Target, a bacterial DUF433 domain-containing protein: MTQSQLEQQLLSLTPVEKAQAIQILTQTLQNETSGITKTPGVCGGAACIANTRIPVWVLVGYRRLKISDAELLKCYPTLTAIDLVNAWAYAAAYGEEIEQAIRDNEQG

Starting binder, a 125-residue nanobody (VHH): QVQLVESGGGLVQAGGSLRLSCAASGFSDDAFIIAWFRRAPGKEREFVAAIIWKVGSTYYADSVKGRFTISRDHAKNTVSLQMNSLRPEDTAVYYCAAKDPYNFNPGRESYYGYWGQGTRVTVSA

The site on the target comprised the helical residues W57, V58, G61, Y62, L65, E71, K74, C75, I102, N105 and E106, and the loop residues I67, Y76 and G108. Numbering ran sequentially along each chain, without an antibody scheme. All structures and binding effects described here were computed, not measured.

Each mutant was built on the best design up to that point, called the working design, and compared with it. The starting nanobody, which could not be placed on the target with confidence, was the first working design.

The first mutant was S110G, in CDR3, where the serine had no reliably known partners. In this variant, the predicted interaction with the target was weakened. Its placement was also uncertain, so contacts could not explain the loss. The starting sequence stayed as the working design.

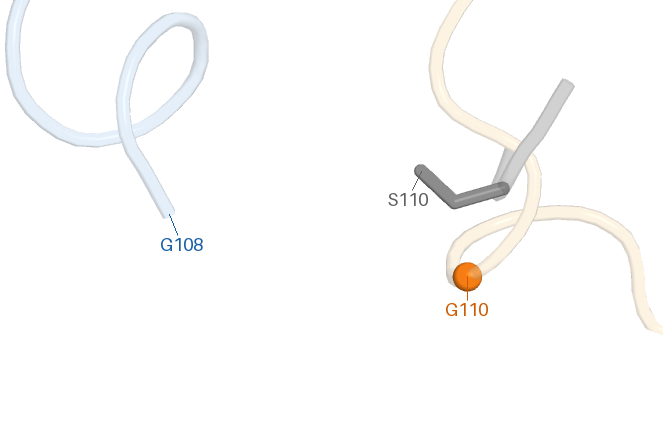
Binder S110G near target G108, with the old side chain gray, the new one orange and target residues blue. In every panel, a dashed line is a polar contact in that particular model; the text goes by what most predictions agree on, which may be fewer bonds.

P101L+Y102D+F104Y changed three CDR3 residues, likewise without assignable contacts. Swapping them in left the nanobody a far stronger predicted binder, and it became the working design.

A defined pose now emerged. Binder L101 lay against target Y62, C75 and Y76, with backbone hydrogen bonds to Y62 and Y76. Binder Y104 settled among target W57, V58, G61, Y62, L65 and I102 and hydrogen-bonded to E106, while binder D102 only grazed target V58. Tyrosine plausibly suited this hydrophobic patch with an acidic edge, since it adds a hydroxyl to the phenylalanine ring. The gain, however, belonged to the three substitutions together.

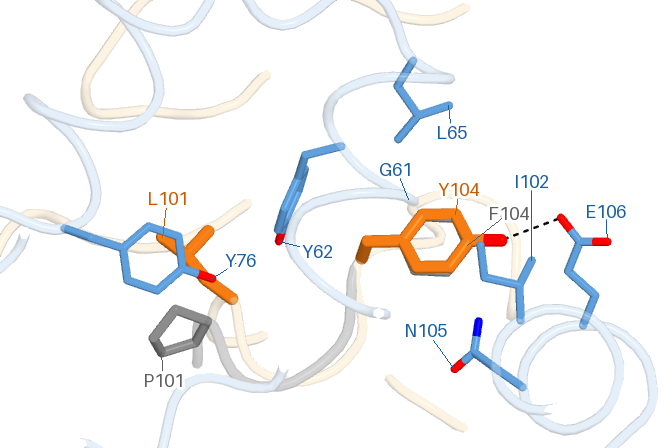
Binder F104Y and P101L with target G61, Y62, L65, Y76, I102, N105 and E106.

N103I replaced a CDR3 asparagine that lightly brushed target W57, Y62 and N105. As I read the prediction, it was a large loss for binding. The mutant no longer had a dependable pose. The asparagine's light contacts hardly accounted for that, but a β-branched, nonpolar residue may have disturbed the loop between binder L101 and Y104. N103 was kept.

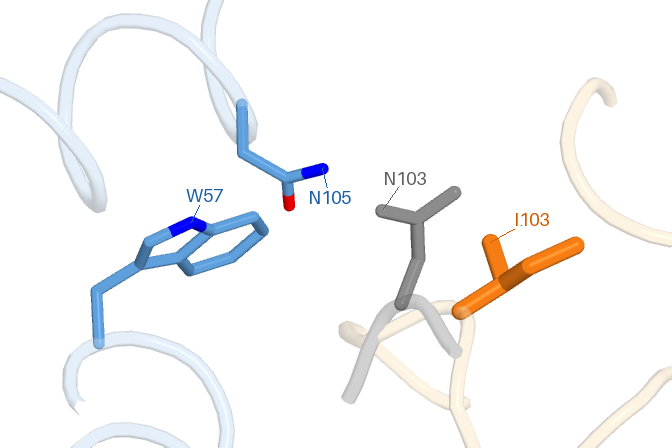
Binder N103I with target W57 and N105.

Y59D altered a CDR2 tyrosine that rested on target L65 and hydrogen-bonded to its backbone. Carrying it, the nanobody was predicted to bind far worse than the working design.

The aspartate lost the hydrogen bond and scarcely reached target L65. Elsewhere, binder K54 gave up its packing on target C75 and gained a hydrogen bond to the backbone of target K74. The cause could have been the missing tyrosine contacts, or the cost of putting a negative charge beside a hydrophobic surface. The substitution was dropped.

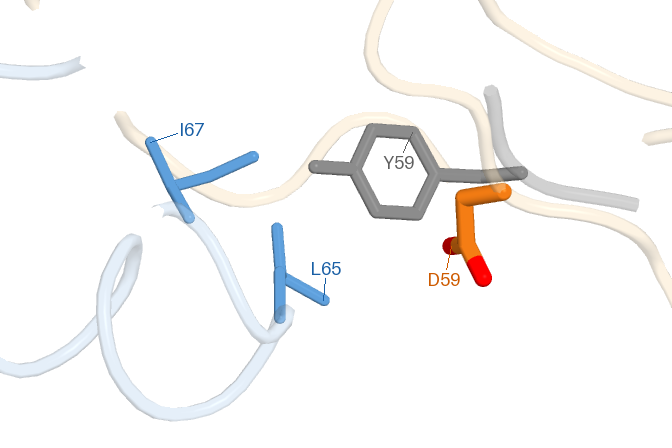
Binder Y59D with target L65 and I67.

R108S shortened a CDR3 arginine that hydrogen-bonded to the backbone of target N105 and E106 and leaned on E106. In the R108S variant, the modelled interaction was weakened. Serine made no lasting contact, and binder Y59 also lost its hydrogen bond to target L65. Arginine's long reach and hydrogen-bond donors probably tethered the loop in a way serine could not, and R108 stayed.

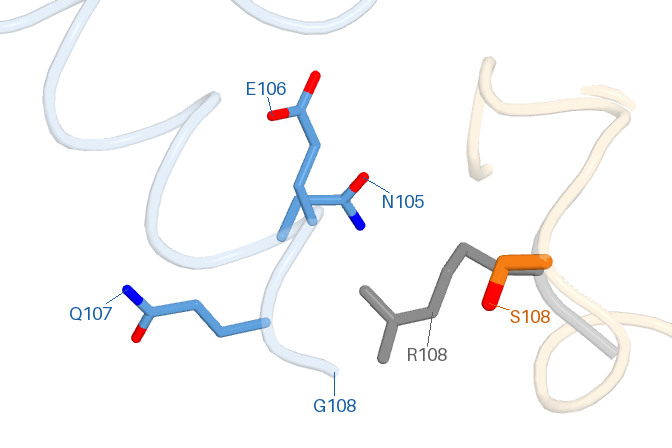
Binder R108S with target N105, E106, Q107 and G108.

P106L exchanged a CDR3 proline that sat against target L65. Swapping in leucine made the nanobody a stronger predicted binder, and the substitution joined the working design.

Binder L106 still met target L65. Binder N103 gained a backbone hydrogen bond to target Y62, and binder Y104 gained a hydrogen bond to target N105. Packing was lost between binder I52 and target Y62, and between binder Y104 and target L65. Removing proline's backbone constraint may have let the loop settle into better hydrogen-bonding geometry while leucine maintained the hydrophobic contact.

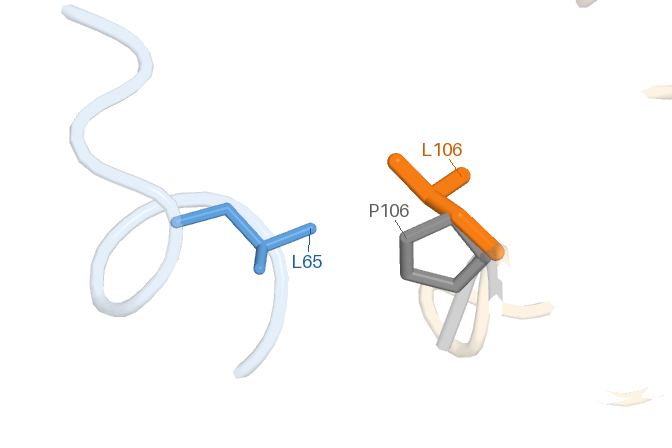
Binder P106L with target L65.

V55I enlarged a CDR2 valine nestled against target E71, K74 and C75. By my reading, the computed effect on binding was negligible. Isoleucine kept those partners and also reached target I67, so there seemed to be room for the extra carbon but little reward for it. Valine was retained.

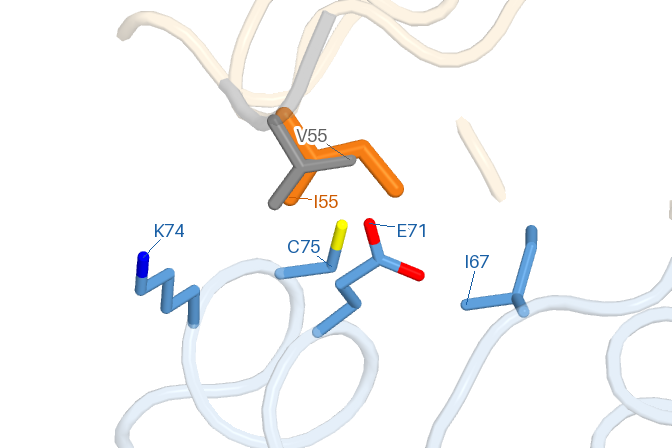
Binder V55I with target I67, E71, K74 and C75.

N105L changed the binder's N105, in CDR3, which only skimmed the target's identically numbered N105. Carrying this substitution, the nanobody was predicted to bind better than the working design, and replaced it. The leucine packed against target N105 and E106, although binder L101 lost its packing on target Y62. Even polar residues offer surface to pack against, and leucine probably covered it more closely than asparagine had.

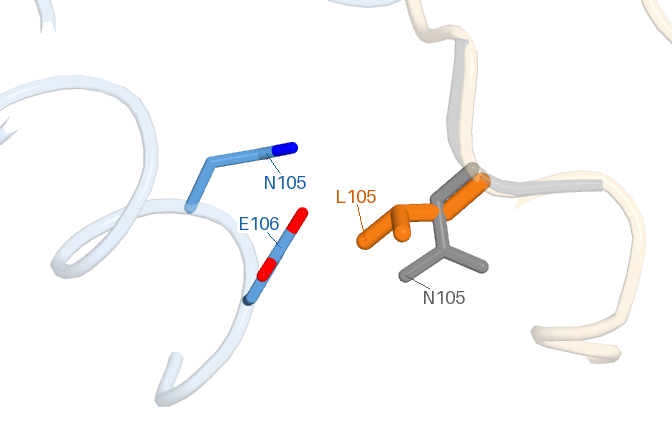
Binder N105L with target N105 and E106.

I33V+I52F+K54A spanned two loops. In CDR1, I33 had marginal contact with target Y62. In CDR2, I52 rested on target I67, and K54 on target K74 and C75. In this variant, the predicted interaction was preserved at about the same level.

Binder F52 reached both target Y62 and I67, and binder L101 regained its packing on Y62. Binder V33 had no steady partner, and A54 only brushed target K74 and C75. Gains and losses may have cancelled, or each may have been small. None of the three was carried forward.

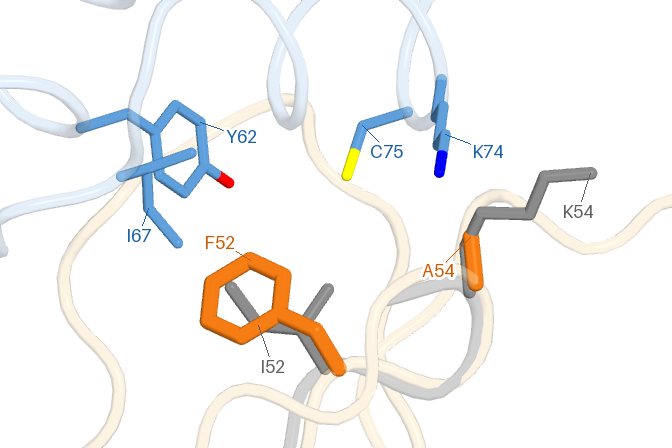
Binder I52F and K54A with target Y62, I67, K74 and C75.

V55R+Y59M+Y104S replaced the binder valine lying on target E71, K74 and C75, the tyrosine bonded to target L65, and Y104. That CDR3 ring now lay against target W57, G61, Y62, N105 and E106, hydrogen-bonding to N105 and E106. Swapping in the set left a far weaker predicted binder, with no trustworthy placement on the target. Loss of the ring at 104 was a plausible cause, but could not be separated from the CDR2 substitutions. The mutant was set aside.

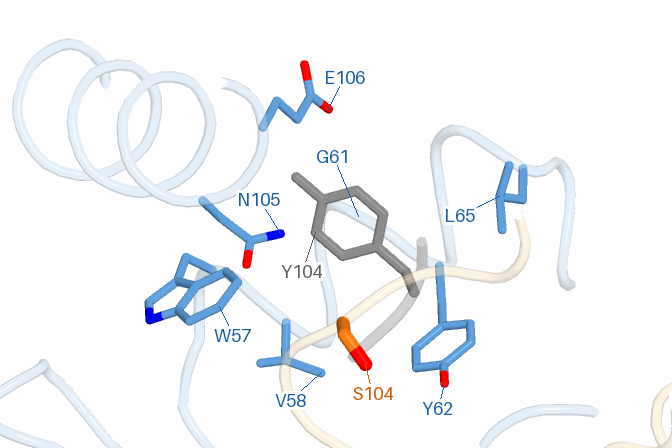
Binder Y104S, overlaid on the working design's pose, with target W57, V58, G61, Y62, L65, N105 and E106.

K54D reversed the charge of the CDR2 lysine lying along target K74 and C75. As I saw it, this was a non-event for predicted binding. The aspartate held no steady contact, so no salt bridge to target K74 appeared. Meanwhile, binder A31 picked up packing on target C75, and binder L101 on target Y62. The lysine's contacts seemed dispensable, but the working design stayed as it was.

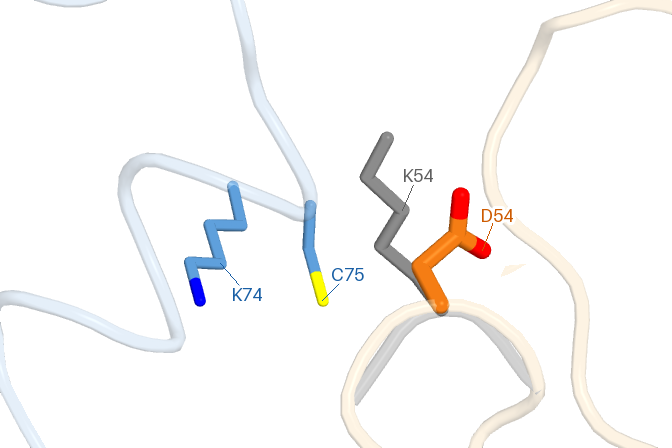
Binder K54D with target K74 and C75.

Y59L+D102G+L105Y changed the binder tyrosine on target L65, the aspartate that grazed target V58 and Y62, and the leucine on target N105 and E106. Carrying these, the nanobody was expected to bind far worse than the working design. No reliable pose remained from which to read contacts. Glycine might have loosened CDR3, or tyrosine might have crowded position 105, but no single substitution could be blamed. All three were discarded.

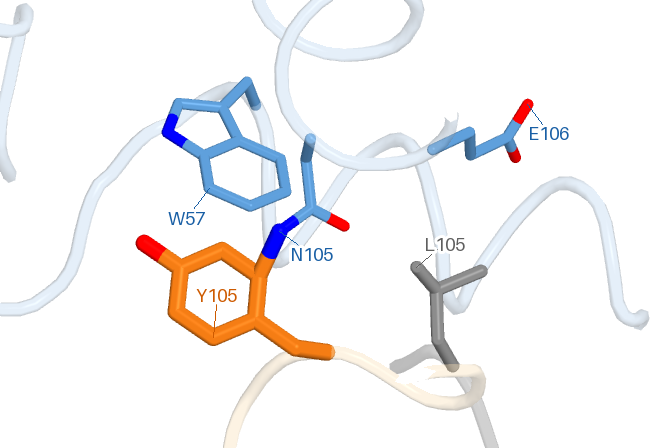
Binder L105Y with target W57, N105 and E106.

Y104W enlarged the CDR3 ring that sat on target W57, G61 and Y62 and both packed against and hydrogen-bonded to target N105 and E106. In the Y104W variant, the computed interaction was greatly weakened.

Tryptophan still lay among target W57, V58, G61, Y62, I102 and E106, and binder L101 recovered its packing on Y62. However, the hydrogen bonds from position 104 to target N105 and E106 were gone. This suggested that aromatic bulk could not make up for a hydroxyl placed at the polar edge of the patch. Y104 was kept.

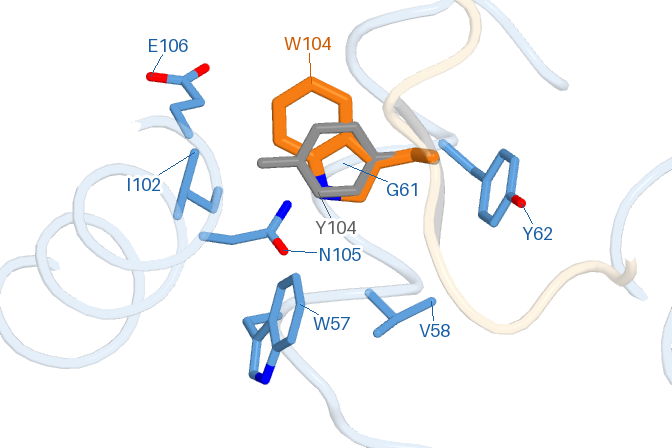
Binder Y104W with target W57, V58, G61, Y62, I102, N105 and E106.

D102T removed the charge from a CDR3 residue in glancing contact with target V58 and Y62. Swapping in threonine left an about equally good predicted binder. The new residue touched the same partners just as lightly, which implied that the charge contributed little here. D102 remained in the working design.

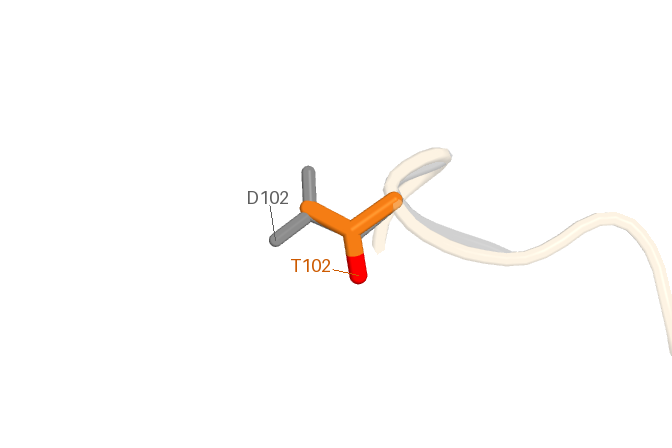
Binder D102T, with no target residue near enough to be drawn.

Y59Q returned to the CDR2 tyrosine that lay on target L65 and bonded to its backbone. I read the prediction as essentially neutral for binding, and the tyrosine stayed.

Glutamine lost the hydrogen bond and only grazed target L65, while binder I52 gained packing on target Y62. Aspartate had given up the same tyrosine contacts with a far worse result, so its charge now looked the likelier problem. The comparison was imperfect, because Y59D had been made on an earlier working design.

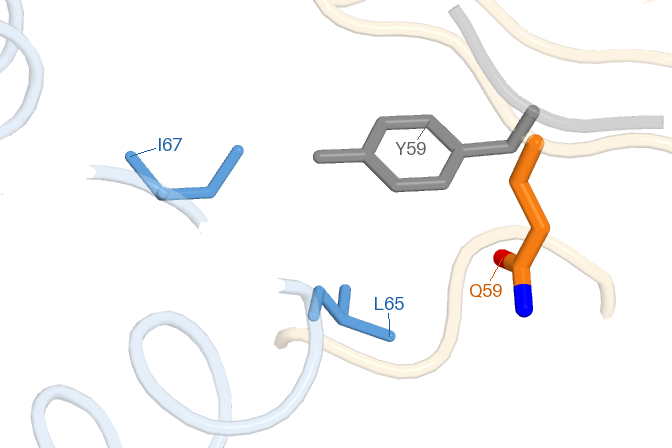
Binder Y59Q with target L65 and I67.

I33H+N103W+Y104N combined CDR1 and CDR3 substitutions. Binder I33 skimmed target Y62, and binder N103 had a backbone hydrogen bond to Y62 and a hydrogen bond to target N105. Binder Y104 occupied the patch between target W57, Y62, N105 and E106. Carrying all three, the nanobody bound far worse in prediction than the working design and had no credible pose. Added bulk at 103 and a missing ring at 104 could each have disrupted the loop, though neither was isolated here. The mutant was not kept.

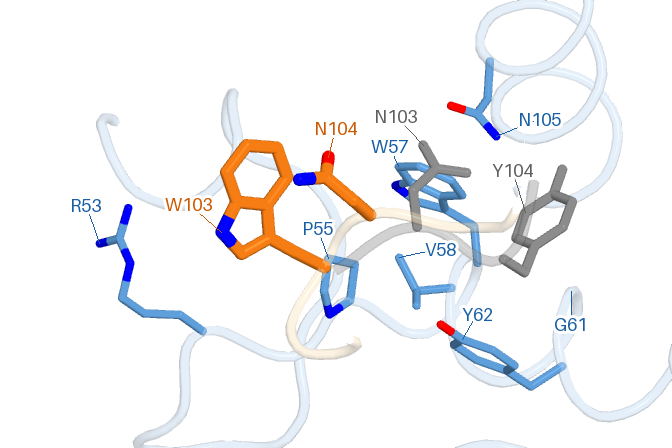
Binder Y104N and N103W, overlaid on the working design's pose, with target R53, P55, W57, V58, G61, Y62 and N105.

K54S put a small polar residue in place of the CDR2 lysine resting on target K74 and C75. In this variant, the modelled interaction was preserved. Serine made only faint contact with those residues, which agreed with K54D in suggesting that this side chain mattered little. The working design was unchanged.

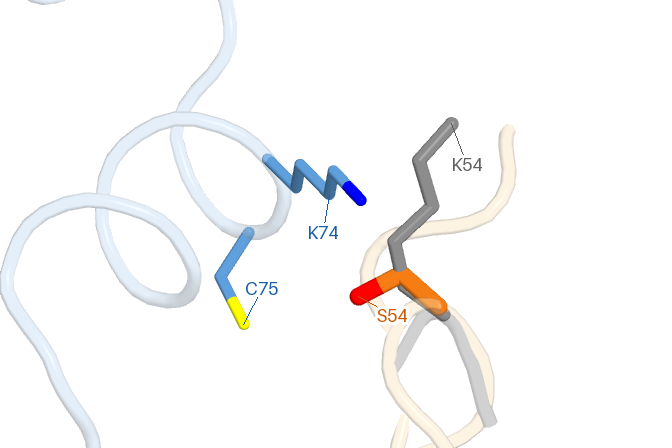
Binder K54S with target K74 and C75.

The best design overall was P101L+Y102D+F104Y+N105L+P106L, with every retained substitution in CDR3. It was predicted to bind far better than the start, and its modelled interface was confident.

Final binder: QVQLVESGGGLVQAGGSLRLSCAASGFSDDAFIIAWFRRAPGKEREFVAAIIWKVGSTYYADSVKGRFTISRDHAKNTVSLQMNSLRPEDTAVYYCAAKDLDNYLLGRESYYGYWGQGTRVTVSA

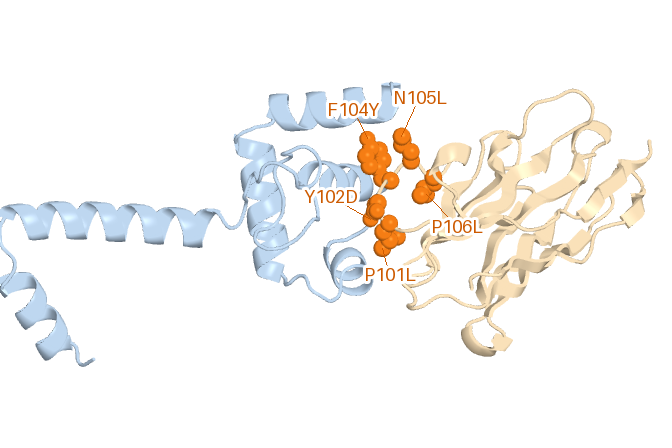
The whole final complex, with the target pale blue, the binder pale orange and the side chains that differ from the start as orange spheres.

Taken together, the predictions favored an interface carried by CDR3 and centered on tyrosine at binder position 104. Its ring lay on target W57, G61 and Y62, and it hydrogen-bonded to target N105 and E106. Around it they favored leucines at binder 105, against target N105 and E106, and at binder 106, against target L65, each beneficial on its own. Binder L101 covered target C75 and Y76 and made backbone hydrogen bonds, though it was never tested alone. Polar support came from binder N103, bonded to target Y62 and N105, and from the long side chain of binder R108, bonded to the backbone of target E106. Binder Y111, never varied, also hydrogen-bonded to target N105.

CDR2 formed a more tolerant flank. Binder I52 met target I67, binder S57 (also never varied) hydrogen-bonded to target E71, and either valine or isoleucine served at binder 55 against target E71, K74 and C75. Binder position 54 accepted lysine, aspartate or serine, and position 59 accepted the neutral tyrosine or glutamine.

The predictions disfavored aspartate at binder 59, isoleucine at 103, serine at 108 and, in the starting sequence, glycine at 110. Every mutant that replaced binder Y104 was predicted to bind far worse, even when the replacement was another aromatic residue.